The target is phosphopantetheine adenylyltransferase from Alkalilimnicola ehrlichii.

Target sequence: MAIVAVYPGTFDPLTNGHADLVQRSCRLFDRLIVAVAAYPSPSKRPAFTLDERLALAREVLKDMPGVEVEAFDTLLVDFVRARGATVILRGLRAVSDFEHEFQLASMNRQLIEEVETVFLTPAEQHAYISSSLVREVAALGGDVTRFVPPVVARALARRYSGPNRDGDGDGQGG

Starting minibinder: SRATPAVFNLVMPKLFELYAAGKTLYELYDGLSAFLEELRVFYLANPGLVQDPGMTEAETKKEINRAIDMFLDVVERPIFQPQ

Every structure and change in binding described here is a computed prediction, untested by measurement.

Q: The starting design is our first incumbent. Its F16, in helix 1, rests against target Q110 and L111. What does F16L do?

A: Computed binding goes down. Leucine only grazes target L111, which suggests that it lacks the ring's reach across this patch. We keep F16.

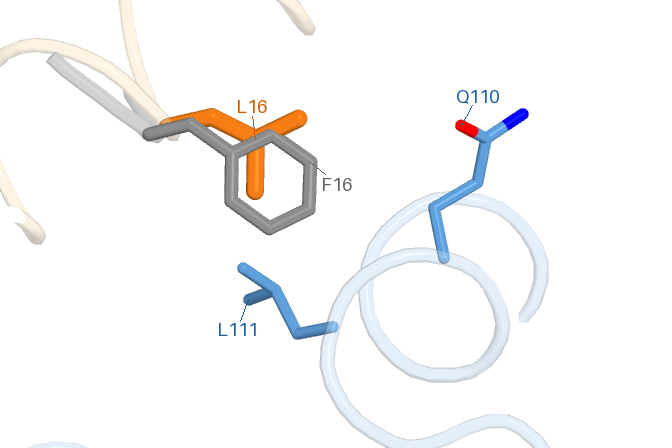
F16L beside target Q110 and L111, with the old side chain gray, the new one orange and target residues blue. Throughout, dashed lines are the polar contacts of just the one model drawn; the discussion ignores those that don't recur across predictions.

Q: Binder E76, in helix 3, hydrogen-bonds to target S41 and S43, while Q81, in the tail, touches target G9 and bonds to T10 through the backbone. What about E76R+Q81R?

A: The pair is predicted to be strongly deleterious and is dropped. The binder shifts, its R76 finds no lasting partner, and its R81 moves to target P42. Arginine may fit neither site, but we cannot divide the blame.

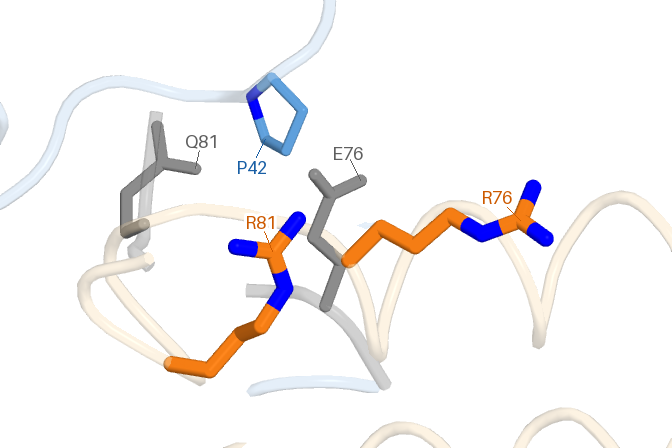
E76R+Q81R near target P42, with the old binder overlaid on the new pose.

Q: Binder R77 forms salt bridges with target D97 and E101 and lies against H100 and L104, close to the like-charged R90. Binder Q83 makes only glancing contacts. How does R77K+Q83H fare?

A: Computed binding drops sharply, so the incumbent stays. In a shifted pose, lysine keeps only target H100, and histidine meets target Y39. Losing both salt bridges is a plausible cause, though neither substitution is tested alone.

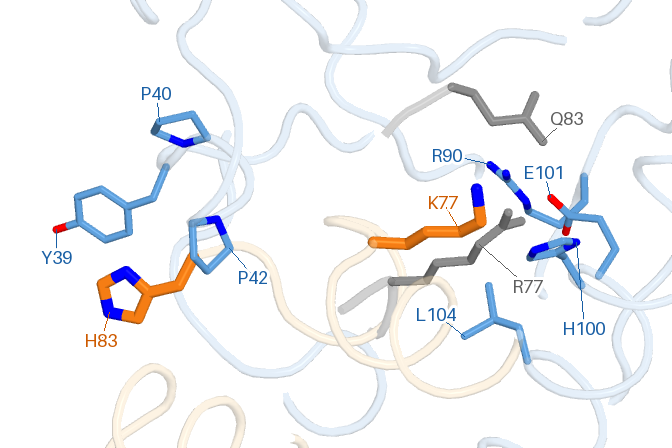
R77K+Q83H with target Y39, H100, E101 and L104.

Q: Binder L28, in helix 2, just brushes target L75. Does L28M matter?

A: It is predicted to be neutral, and L28 stays. Methionine makes no persistent target contact, so there seems little to gain or lose in this setting.

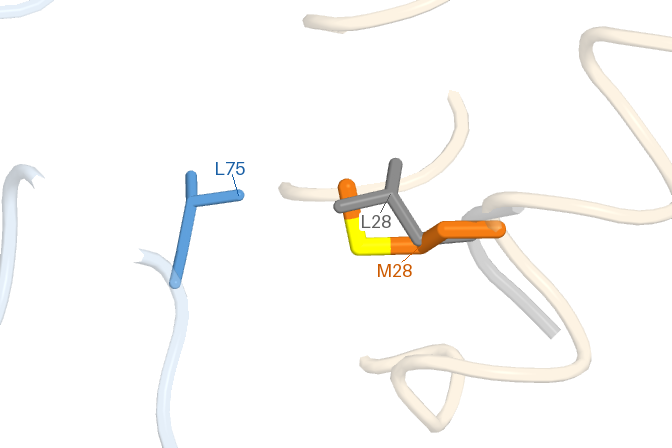
L28M beside target L75.

Q: Binder L25, also in helix 2, nestles against target Y39, T74 and L75. What happens with its isomer, in L25I?

A: This is expected to hurt. Isoleucine retains only target T74, and the binder shifts. Branching nearer the backbone probably spoils the fit, so we keep leucine.

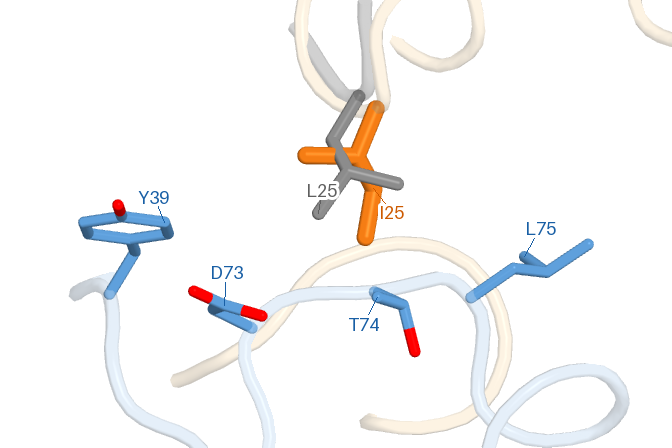
L25I with target Y39, T74 and L75.

Q: Return to binder Q81, lying along target G9 and T10. What does Q81H do alone?

A: Computed binding goes down, and Q81 remains. Histidine instead touches target A37 and hydrogen-bonds to the Y39 backbone as the pose changes. The ring may not fit where a slender amide does.

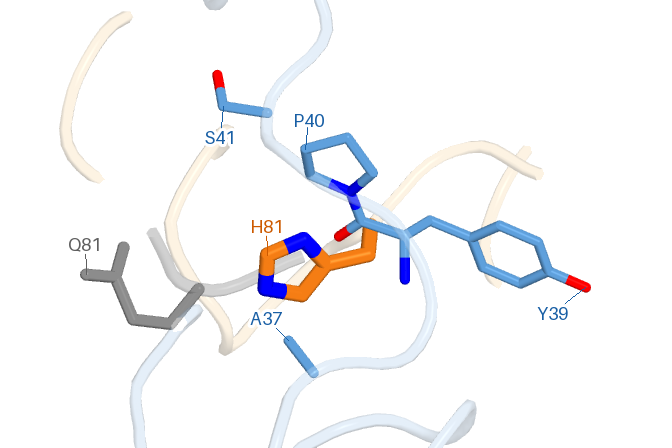
Q81H near target A37 and Y39, with the old binder overlaid on the new pose.

Q: Binder Y19, in helix 1, contacts target L75 and hydrogen-bonds to target D78. What would you expect of Y19R?

A: It is predicted to be slightly beneficial, and this variant becomes the incumbent. Arginine still touches target L75 and now forms a salt bridge with D78. The charge pairing probably helps, perhaps tempered by the target's own R81 nearby.

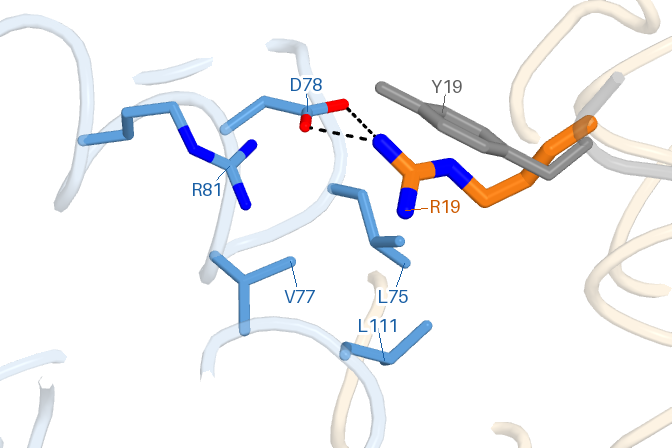
Y19R with target L75, D78 and R81.

Q: In helix 3, binder F71 leans on target Q103, and binder F80 on target S41 and P42. Where does F71D+F80V take us?

A: Computed binding falls steeply, and both rings stay. Aspartate hydrogen-bonds to target Q103, while valine contacts target Y39 and P40. Burying a charge could be costly, as could losing aromatic surface; this variant cannot separate the two.

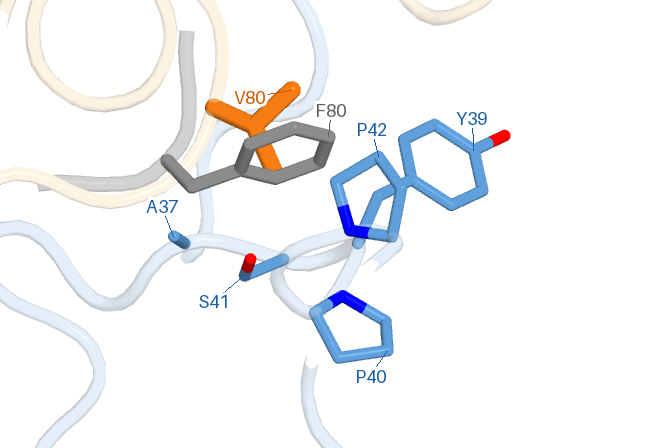
F80V against target Y39, P40, S41 and P42.

Q: Binder F8 sits against target S106, M107 and Q110, while P82 in the tail hardly reaches the target. What comes of F8W+P82W?

A: The pair is expected to hurt and is set aside. Binder W8 keeps the same partners, and W82 gains target R90 and E101, but binder L25 and V74 each lose some packing. The added bulk may disturb the fit elsewhere.

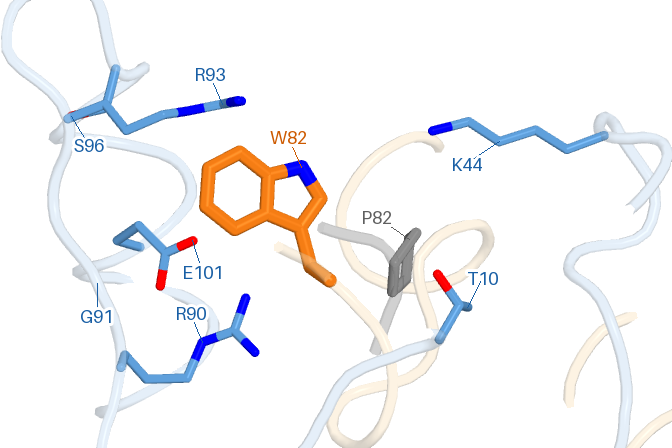
P82W near target R90 and E101.

Q: Binder F71 touches target Q103, and binder V75 skims target M107. How about F71H+V75L?

A: This variant is predicted to be deleterious, so the incumbent holds. Histidine hydrogen-bonds to target Q103, and leucine has no stable target contact. Both polar replacements at 71 gain that bond in losing variants, hinting at a hydrophobic preference, though neither comes alone.

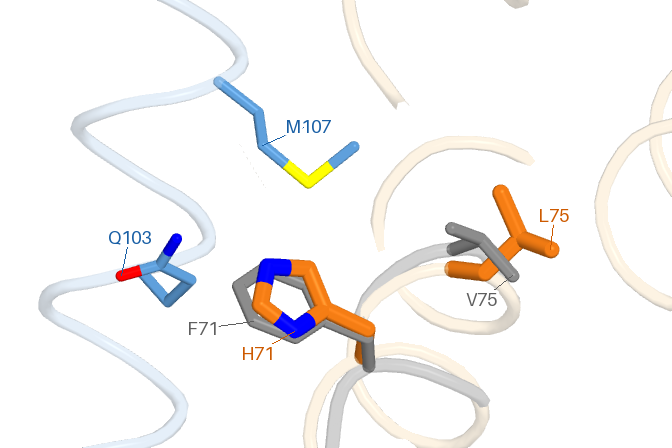
F71H+V75L with target Q103 and M107.

Q: Binder A67, in helix 3, has no lasting target contact. Binder Q81 currently touches target P8 and L76 and hydrogen-bonds to T10 and R90. What does A67V+Q81N do?

A: Computed binding goes up, and both substitutions enter the incumbent. Asparagine lies against target P8 and G9, bonding to the P8 backbone and to R90, while valine stays off the target. The shorter amide may fit more snugly, or valine may firm up the binder itself.

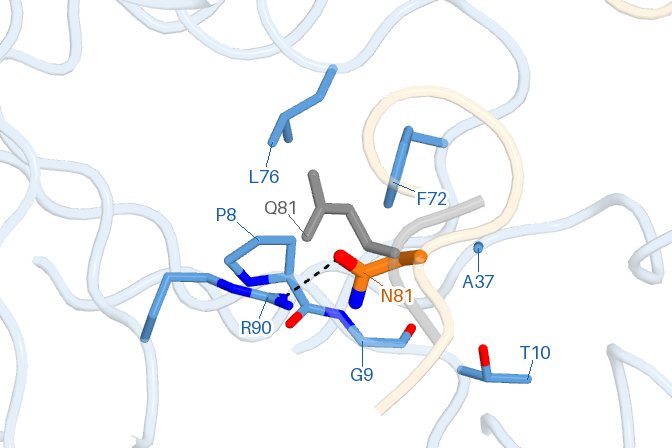
Q81N among target P8, G9, T10 and R90.

Q: The binder's terminal Q83 only flickers against target K44, R90, E101 and S131. What is your guess for Q83Y?

A: Computed binding is about unchanged, and Q83 stays. Tyrosine reaches target R90 and R93 and hydrogen-bonds to D97 and H18. Packing lost elsewhere, at target Y39 and H100, may cancel those gains.

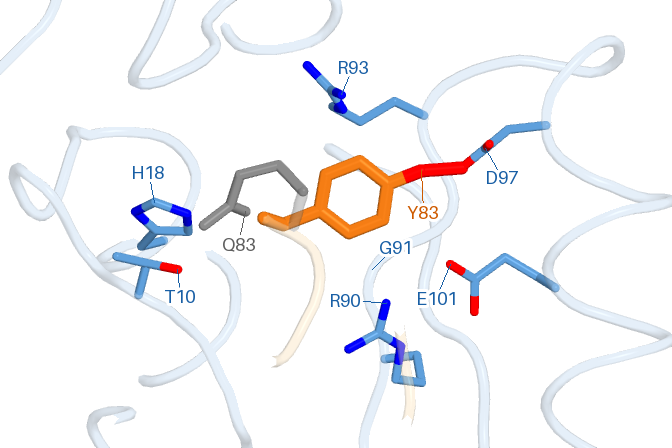
Q83Y with target H18, R90, R93 and D97.

Q: Binder R19 pairs with target D78 and touches target L75, which binder L28 grazes. How does R19M+L28I compare?

A: It is predicted to be neutral and is not adopted. The salt bridge goes, but both new side chains contact target L75, and methionine also reaches L111. Hydrophobic packing may stand in for the charge pair.

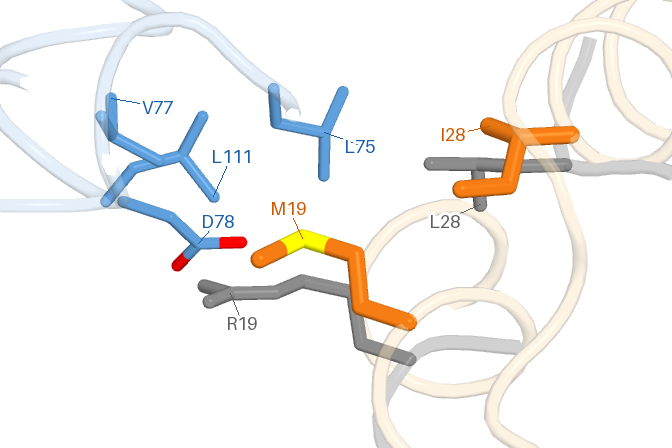
R19M+L28I with target L75, D78 and L111.

Q: Binder P78, in helix 3, touches target L104 and shares a backbone hydrogen bond with target L76. Binder L28 still skims target L75. What about L28M+P78L?

A: Computed binding goes up by a large margin, giving a new incumbent. Methionine settles on target L75, and leucine touches target L104 without the backbone bond. Binder F71 and V74 gain target M107. Since L28M alone is predicted to be neutral in the starting design, P78L is the likelier driver, perhaps by regularizing the helix and filling hydrophobic space, although the two may cooperate.

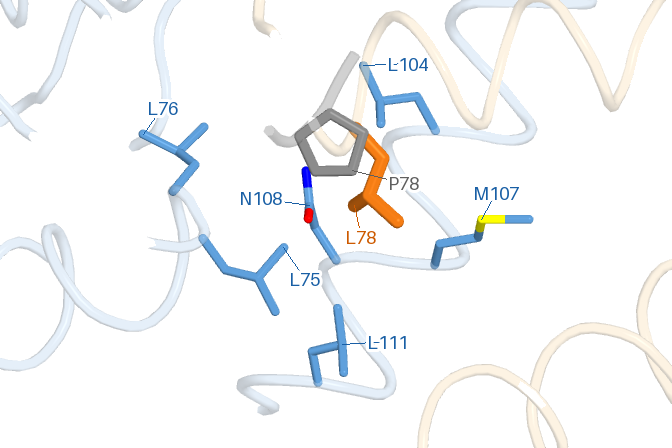
P78L near target L76, L104 and M107.

Q: Binder N81 now contacts target P8 and F72 and bonds through the backbone to target T10, which binder P82 brushes. What does N81Q+P82D bring?

A: It is expected neither to help nor to hurt, so the incumbent stands. Glutamine spreads over target P8, G9, A37, F72 and L76, and aspartate meets target K44. Losing the bonds to target T10 and binder R77's salt bridge to target D97 may offset this.

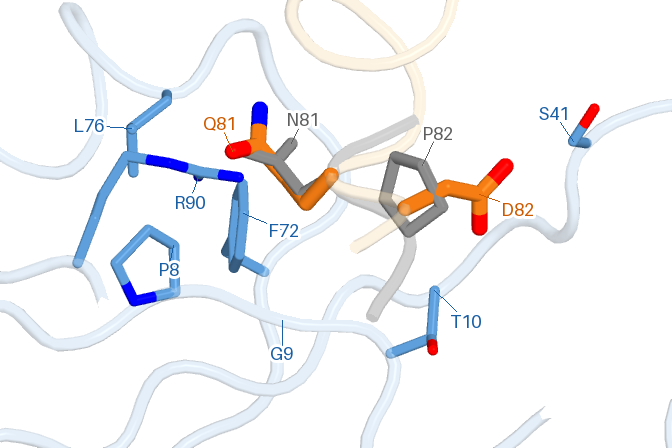
N81Q+P82D with target P8, G9, T10, F72 and L76.

The best design overall carries Y19R+L28M+A67V+P78L+Q81N and is predicted to bind far better than the start, with a confidently modelled interface.

Final sequence: SRATPAVFNLVMPKLFELRAAGKTLYEMYDGLSAFLEELRVFYLANPGLVQDPGMTEAETKKEINRVIDMFLDVVERLIFNPQ

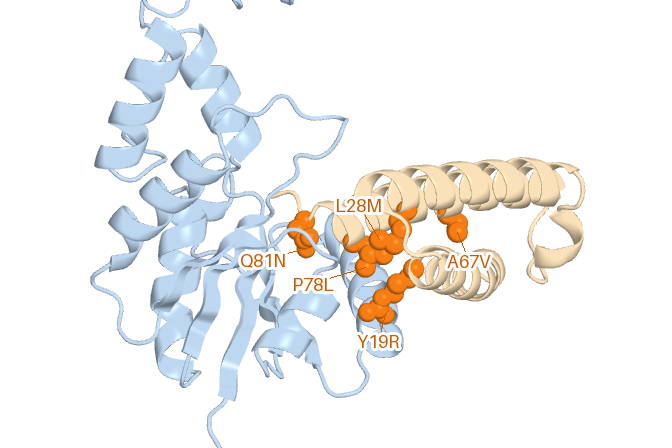
The final complex, with the target pale blue, the binder pale orange and the substituted side chains as orange spheres.

So what does this target want? The predictions favor hydrophobic cover for its helix from Q103 to L111, supplied by binder F8, M12, F16, F71, V74 and L78, with a ring at 16 and probably leucine over proline at 78. They favor leucine at binder 25 against target Y39, T74 and L75, and mildly favor arginine over tyrosine at binder 19, opposite target D78. On evidence mostly from paired substitutions, they also favor binder R77 between target D97 and E101, binder E76 and F80 along the target's P40–S43 loop, and an amide at binder 81 near target P8.

The predictions discourage isoleucine at binder 25, leucine at 16 and histidine at 81, and, less certainly, arginine at 81, polar residues at 71 and tryptophans together at 8 and 82. Extra contacts from the tail are not expected to help when established ones are lost in exchange.